# A nanobody against a Pseudomonas AraC family regulator

The nanobody described here covers a largely helical patch of its target, where leucines lie among polar and charged side chains. That target is an AraC family transcriptional regulator from Pseudomonas.

Target sequence: MAQLQQTVALAPASEPRKSATGGLSPQRERQVKLLILERLGESLEVTELARACSLSRSHFSRAFKCSTGLSPQDWIRKQRIARAKLLIQHTDMSLTQISLECGFCDQAHFCHMFTRSEGINPFAWRCQVMREPKTSRPRHVPF

Starting nanobody: DVQLVESGGGLVQPGGSLRLSCAASESIASLNSMAWYRQGPGEQRELVAVINSEGIIYYADSVKGRFTISRDNAKNMVYLLMSNLRPEDTAVYYCNRGLGGPWGQGTQVTVSS

Here is the predicted structure of the unmutated complex.
């Protein structure tokens, strides 16, 4: 008895809603994902994303989850953690700089979310990954 | 121990385009992420773009909207498509798996007015 994703037609409608698939169109899904990724380092409100899709917040959230398997908030957080991992691996940015670049409001929240996702805090995670020192370009060495 | 060979650089006018290629000696399908870096004259090496095995991408602010990174796991290639090039994009470009070398020879991109 899962209640259907909330539809605008909660009244006893004689017809099902047109969104029989329950998801976002492939074009709309691509567009909203691009919007999220472009603004990942900023404050993102689910209401703004829903408005961009011309949907209510609740309808957008259900459609997004149908299409992606995750709520908009969970999907955004996944992308922010993924970006943080890339920055830890590929830059010498401080964890404070990385948290801000990835859209977390503060380092404490970043550390909590990262630890939930990866099982260890981002400082420990950084210690496990290799960082390139400031070295000259490698040379070909004959054998 | 993965060898990476950069190519596709050259001399180009401002506003022009180039596609850089990075050929890997081993399969990149198992590698978590691959990146392009650049080092301009007298400058430190900086990250340009990175793509992970799931297709998640990050671009430095200086190239966002102008450069596109992609990977082709079947060909063991990583690409950087550079559009609307500016003189400040002049640098040696390198690909790598992270900051901890080894680094190849790179490929020179020169944008001259």
């Amino acid at each position: 008895m899962a209640q259907l994703q909330q539809t605008v037609a909660l009244a006893p409608a004689s017809e099902p809603r047109k969104s029989a698939t329950g998801g976002l169109s492939p074009q709309r899904e691509r567009q909203v994902k691009l919007l999220i990724l472009e603004r990942l380092g900023e404050s993102l409100e689910v209401t703004e994303l829903a408005r961009a899709c011309s949907l209510s917040r609740s309808h957008f959230s259900r459609a997004f989850k149908c299409s992606t398997g995750l709520s908009p908030q969970d999907w955004i957080r996944k992308q922010r953690i993924a970006r943080a991992k890339l920055l830890i691996q590929h830059t010498d940015m401080s964890l404070t700089q990385i948290s801000l670049e990835c859209g977390f409001c503060d380092q404490a929240h970043f550390c909590h979310m990262f630890t939930r996702s990866e099982g260890i805090n981002p400082f420990a995670w950084r210690c496990q990954v290799m960082r390139e020192p400031k070295t000259s370009r490698p040379r070909h060495v004959p054998f | 121990d993965v060898q990476l060979v950069e190519s596709g650089g050259g001399l180009v006018q401002p506003g022009g385009s180039l596609r850089l290629s990075c050929a890997a000696s081993e399969s990149i399908a198992s590698l978590n992420s691959m990146a392009w870096y650049r080092q301009g004259p007298g400058e430190q090496r900086e990250l340009v773009a990175v793509i992970n095995s799931e297709g998640i991408i990050y671009y430095a602010d200086s190239v966002k909207g102008r450069f596109t990174i992609s990977r082709d796991n079947a060909k063991n290639m990583v690409y950087l498509l550079m559009s609307n090039l500016r003189p400040e994009d002049t640098a040696v470009y390198y690909c790598n798996r992270g900051l901890g070398g080894p680094w190849g020879q790179g490929t020179q991109v020169t944008v001259s007015s």

All structures and effects on binding are computed, and none has been tested by experiment. Residues are numbered sequentially along each chain, without an antibody numbering scheme. Each step mutates the reference, meaning the best nanobody so far, and is compared with it.

## CDR1 and CDR3

What does A35→Y do in CDR1? The modelled interaction gets far weaker, and alanine stays. A35 rests against target H90, whereas the tyrosine variant cannot be placed reliably on the target. A plausible inference is that there is too little room for a large ring.

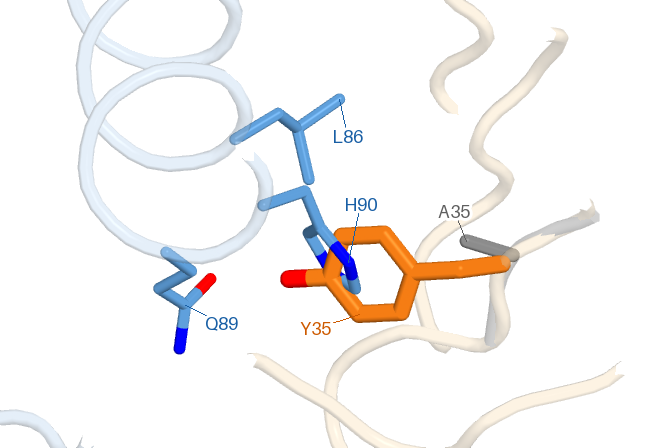
A35→Y is laid onto the earlier pose near target L86, Q89 and H90, with the old side chain gray, the new one orange and target residues blue. Only one of the repeated predictions is pictured each time, with dashes for its possible hydrogen bonds; the text goes by what most predictions agree on, which may be fewer bonds.

How does L99→K fare in CDR3? Predicted affinity is about unchanged, so the reference keeps leucine. L99 lies against target T91. In a shifted pose, lysine also reaches target H90 and M130 and forms a salt bridge with D92. The cost of stripping water from these charges may offset the added contacts.

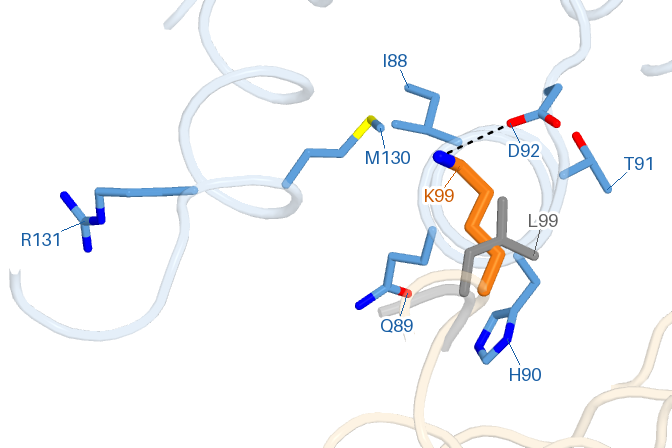
L99→K is shown with target H90, T91, D92 and M130.

What follows from S33→G in CDR1? It is computed to be unfavorable and is dropped. Serine both touches target H90 and hydrogen-bonds to it, while glycine offers only a backbone hydrogen bond. As the pose shifts, binder N52 meets target L86, but binder L99 leaves target T91. The small serine side chain appears to help seat the nanobody.

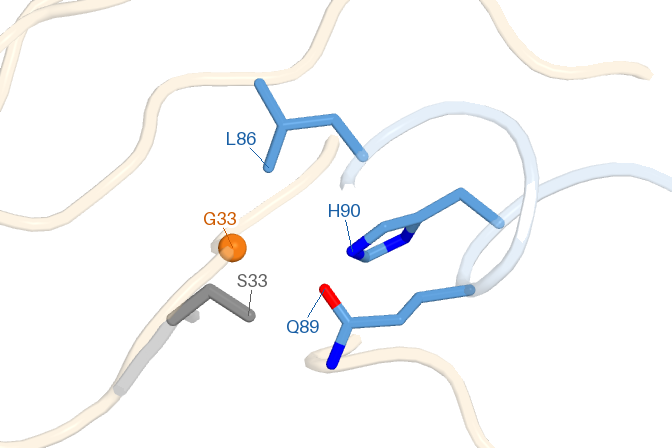
S33→G appears beside target L86, Q89 and H90.

What about its neighbor, M34→V? Predicted affinity rises, and this variant becomes the reference. Methionine has no lasting contact with the target, and valine only grazes target H90, although binder L99 now also meets target D92. These contacts explain little; the shorter, branched residue may act indirectly, by adjusting how the loops sit.

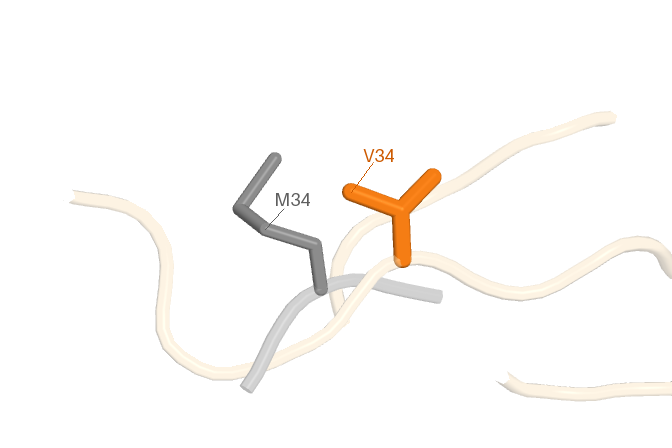
M34→V is shown with no target residue near enough to draw.

How does the calculation treat S33→Q? It strongly disfavors the mutation, and serine remains. Glutamine lies against target L86 and H90 but hydrogen-bonds to Q89 in place of H90. The pose moves, and binder L99 loses target T91 and D92. The longer side chain probably puts its polar group beyond the spot that serine fills.

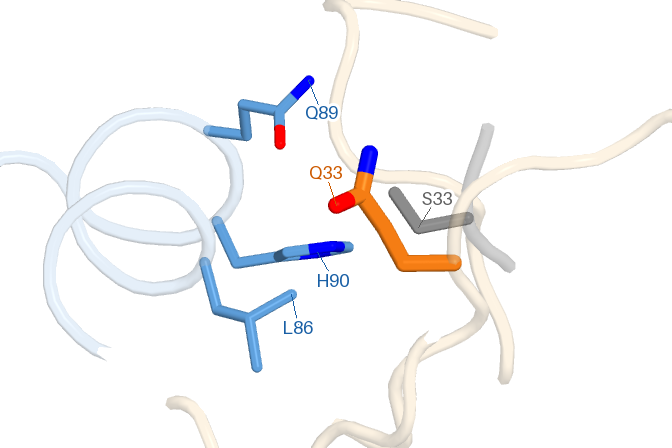
S33→Q is drawn with target L86, Q89 and H90.

## CDR2 and CDR3

What happens with Y58→F in CDR2? The variant underperforms in silico and is set aside. Tyrosine lies across target R83, L87 and E101 and hydrogen-bonds to E101. Phenylalanine, lacking the hydroxyl, loses that bond and the R83 contact. The shifted pose adds a backbone hydrogen bond between binder L99 and target Q89, which apparently does not compensate.

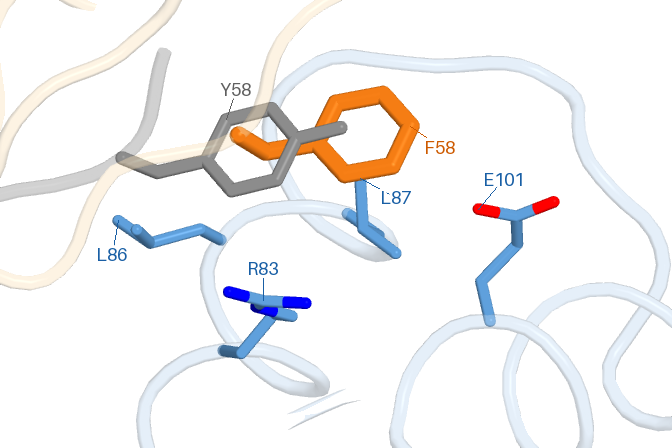
Y58→F is seen among target R83, L86, L87 and E101.

And Y58→N? Predicted affinity falls sharply, so tyrosine stays. No dependable pose emerges, leaving no new contacts to inspect. Asparagine can form hydrogen bonds, but presumably lacks the reach and broad surface with which the ring covers target L87.

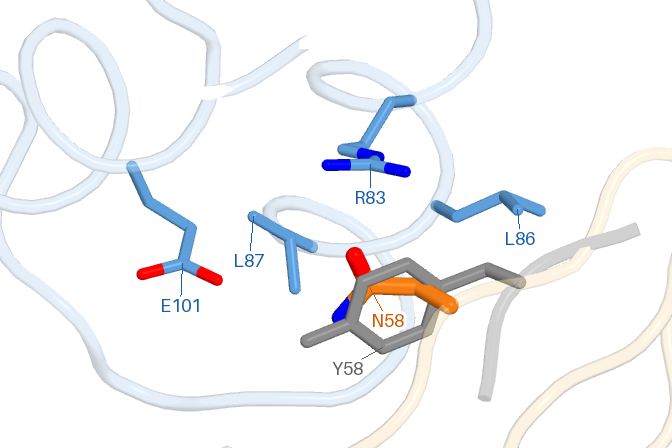
Y58→N is shown near target R83, L86, L87 and E101.

What comes of Y58→W + L99→I + G101→K? The modelled interaction gets weaker, and none is kept. Tryptophan retains contact with target R83 and L87 and the hydrogen bond to E101. In CDR3, I99 gives up target D92, touches H90, T91 and M130, and bonds backbone to backbone with Q89. Binder residue 101 has no stable partner before or after. The contacts do not explain the loss, and no single mutation can be blamed.

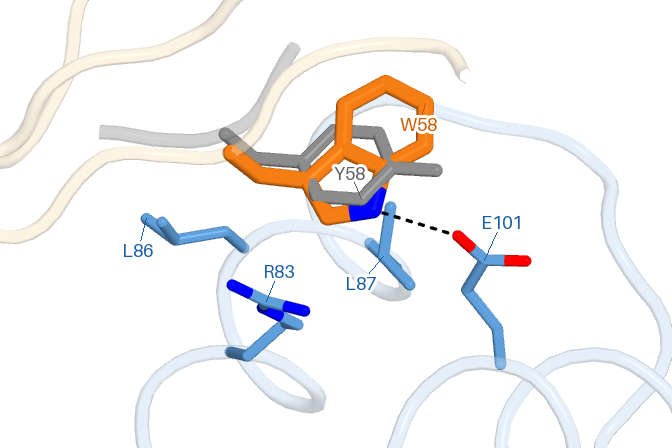
Y58→W is drawn beside target R83, L86, L87 and E101.

How does I57→F + L99→N + P102→T compare? It outperforms the reference in silico, and all three mutations carry forward. In CDR2, I57 only brushes target L86, whereas F57 lies against target L34, L37 and E38 and its backbone hydrogen-bonds to R83. The shifted pose also brings binder I56 onto target L86.

In CDR3, N99 trades target T91 and D92 for a hydrogen bond to the backbone of V129, while binder residue 102 remains without a steady contact. An aromatic ring covering further leucines is a plausible source of the gain, but this step does not isolate it.

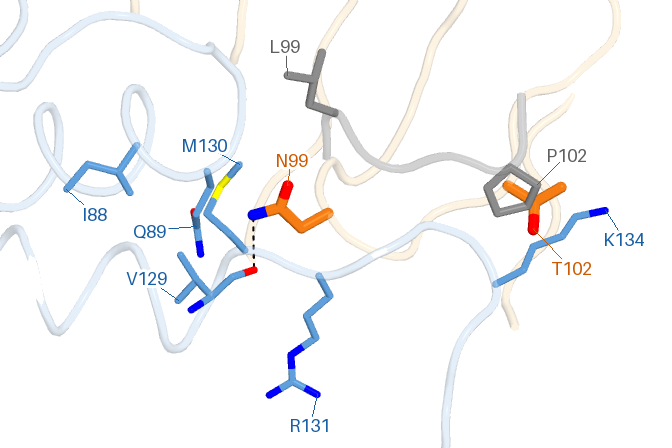
L99→N + P102→T is shown near target Q89, V129, M130 and K134, with the old binder laid onto the new pose.

What does the reversal N99→L do? The modelled interaction holds about steady, and N99 stays. With a shift in pose, leucine replaces the hydrogen bond with nonpolar contact against target V129 and M130. This suggests that the preceding gain owes more to F57 or T102 than to N99.

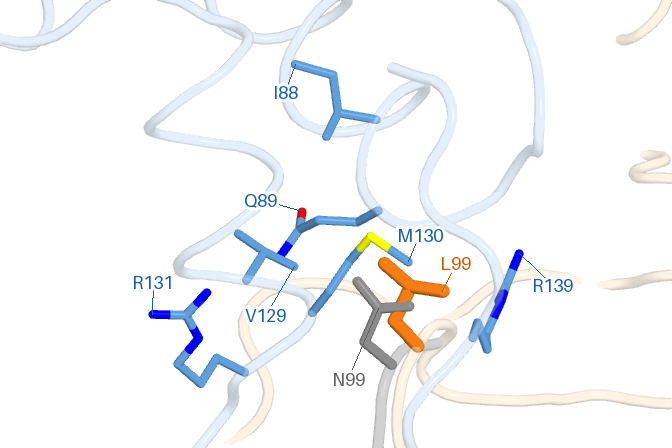
N99→L appears with target Q89, V129 and M130.

Where does N32→D + F57→I + N99→R lead? Predicted affinity falls, and the reference stands. In CDR1, D32 turns a glancing contact with target Q89 into a hydrogen bond, while R99 rests on target V129 and M130 without asparagine's bond. The pose shifts, and I57 loses the ring's contacts with target L34, L37 and E38, along with the backbone bond to R83. This fits a useful role for F57, though the new charges could also matter.

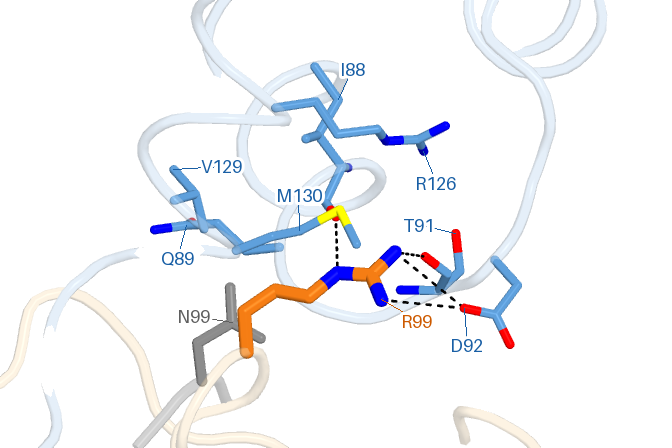
N99→R is shown among target Q89, D92, V129 and M130.

## Around target H90

What is the effect of S33→N? The calculation disfavors it, and serine is retained. Asparagine still hydrogen-bonds to target H90 and adds close contact with L86 and H90, but the pose shifts. Since glycine and glutamine also underperform, this position seems to need serine's particular size as well as its hydrogen bond.

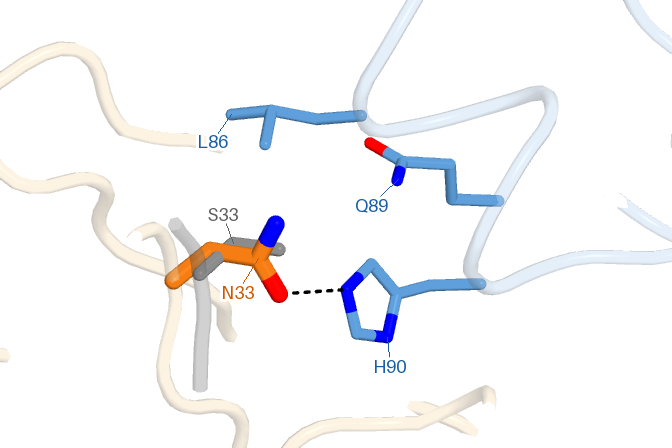
S33→N is drawn next to target L86, Q89 and H90.

How does S33→T + V50→I + N52→L turn out? It is computed to be highly unfavorable and is discarded. In the reference, S33 bonds to target H90, while in CDR2, V50 touches target L86 and H90 and N52 touches L86. The variant has no trustworthy pose. Extra methyl groups at binder positions 33 and 50 may crowd the histidine, but their effects cannot be separated from that of L52.

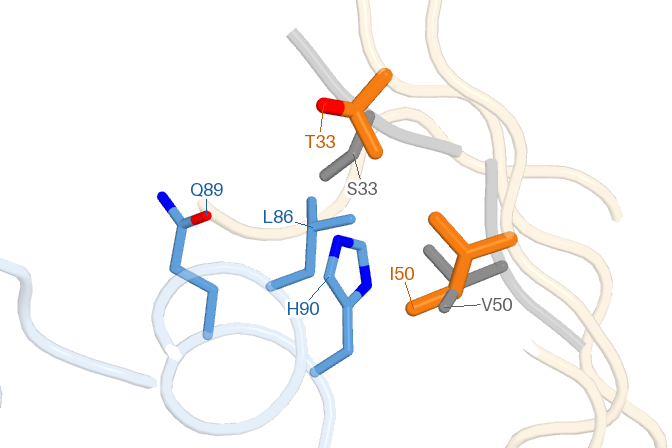
S33→T + V50→I is shown with target L86, Q89 and H90.

What results from A35→L + V50→F + Y58→G? The modelled interaction becomes much weaker, and the set is rejected. The nanobody adopts a different pose: L35 leaves target H90 for T91 and M93, and F50 keeps target H90 but exchanges L86 for T91 and F143. G58 loses tyrosine's partners and merely skims target H140, V141 and F143. Added bulk near the histidine and removal of the ring may both undermine the original fit.

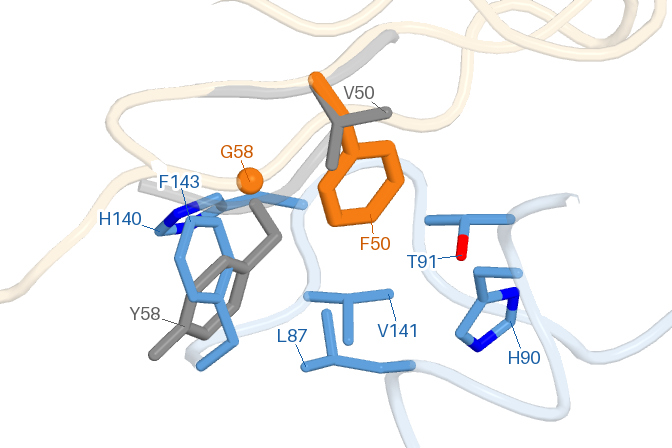
V50→F + Y58→G appears near target H90, T91, H140, V141 and F143, with the old binder laid onto the new pose.

## The edges near target Q89 and L37

What does G55→N + G98→F + T102→N change? Predicted affinity stays about level, and none is adopted. In CDR3, G98 scarcely reaches target Q89 and H90, whereas F98 settles against Q89, V129 and M130. Binder residue 55 still just brushes target L37, and residue 102 still lacks a stable partner. The shifted pose adds contact between binder Y58 and target M93. More contact alone does not guarantee a better prediction.

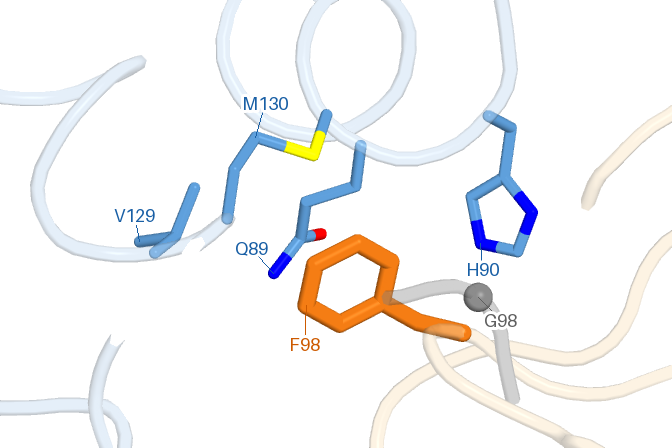
G98→F is drawn with target Q89, H90, V129 and M130.

How does N32→G fare in CDR1? It is computed to be roughly neutral, so N32 remains. Its faint contact with target Q89 disappears, while a shift lets the backbone of binder R97 hydrogen-bond to that glutamine. Either the asparagine contributes little or the new bond makes up for it.

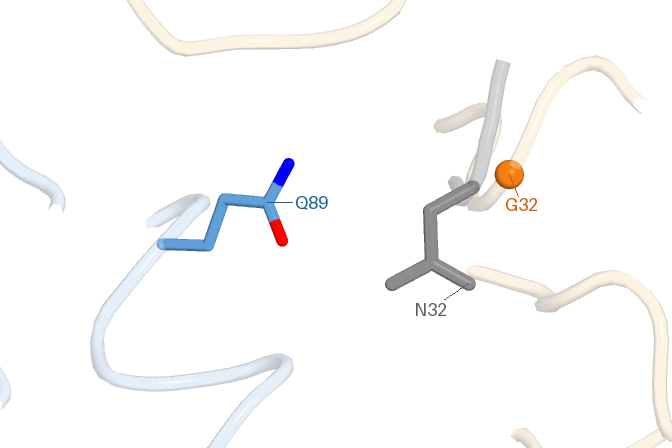
N32→G is shown beside target Q89.

What happens with I56→N in CDR2? The modelled interaction gets stronger, and the variant becomes the reference. Isoleucine lies against target A82, R83 and L86. Asparagine instead touches target L37 and hydrogen-bonds to R83 and to both the backbone and side chain of Q79. Its amide can donate and accept hydrogen bonds, which probably suits this polar spot. The gain comes even though binder Y58, in the shifted pose, loses its contact with target R83 and its bond to E101.

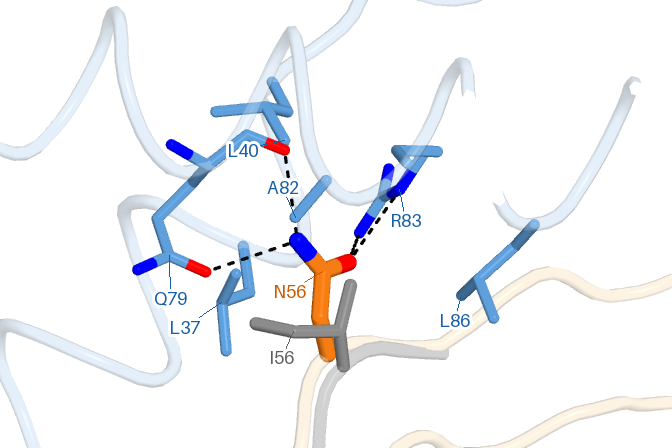
I56→N is seen among target L37, Q79, A82, R83 and L86.

What about G55→I + N56→L + G100→W? The combination underperforms in silico and is not kept. I55 makes fuller contact with target L37, and W100 in CDR3, like the glycine before it, only grazes the target. L56 returns to target A82, R83 and L86 without asparagine's hydrogen bonds.

Elsewhere, binder Y58 regains target R83 and its bond to E101, binder Y37 bonds to the backbone of target H90, and binder L47 loses that histidine. Removing the amide at position 56 is a likely cause, consistent with the preceding step, although it is not isolated here.

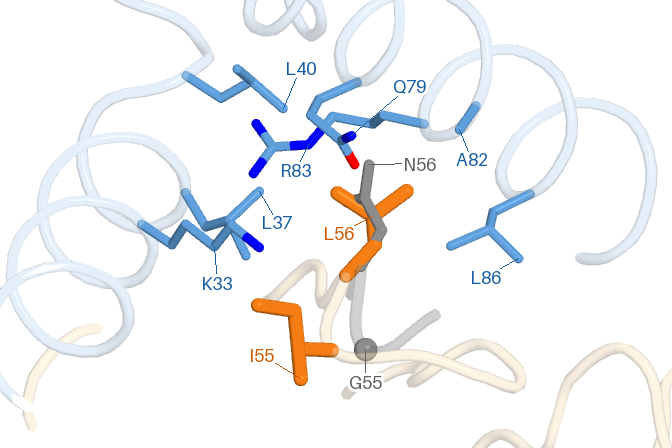
G55→I + N56→L is shown with target L37, Q79, A82, R83 and L86.

## The whole interface

The best design comes from the I56→N step and carries M34→V + I56→N + I57→F + L99→N + P102→T. Its predicted affinity is far above that of the starting nanobody, and its interface is modelled with confidence.

Final sequence: DVQLVESGGGLVQPGGSLRLSCAASESIASLNSVAWYRQGPGEQRELVAVINSEGNFYYADSVKGRFTISRDNAKNMVYLLMSNLRPEDTAVYYCNRGNGGTWGQGTQVTVSS

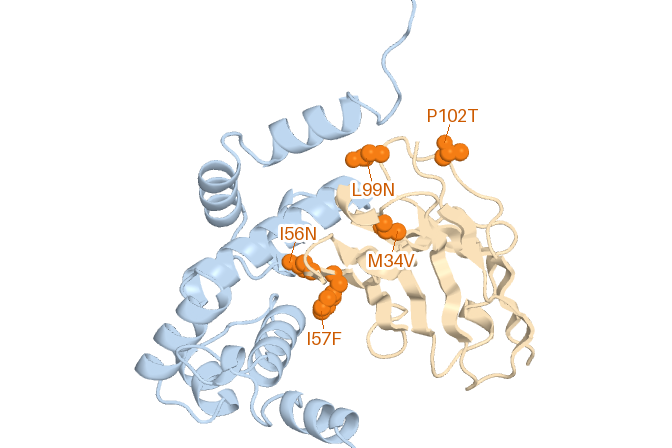
The final complex has the target in pale blue and the binder in pale orange, with side chains that differ from the start as orange spheres.

Around target H90, the predictions favor compact binder residues: serine at 33 for a hydrogen bond, with alanine at 35 and valine at 50 for a close fit, although V50 is changed only in combinations. Framework residues Y37 and L47 complete this site, and binder K64 forms a salt bridge with target E101, but no step tests these three. Valine is preferred to methionine at binder position 34, probably for indirect reasons.

In CDR2, the predictions favor asparagine at 56 to bond with target Q79 and R83, and tyrosine at 58 against target L87 and E101. Phenylalanine at 57, over target L37 and E38, also appears useful, on the evidence of combined mutations. CDR3 looks more tolerant, with polar and nonpolar residues faring alike at 99. The calculations argue against enlarging the residues that face target H90, removing the serine side chain at 33, replacing the tyrosine at 58, or putting a nonpolar side chain at 56.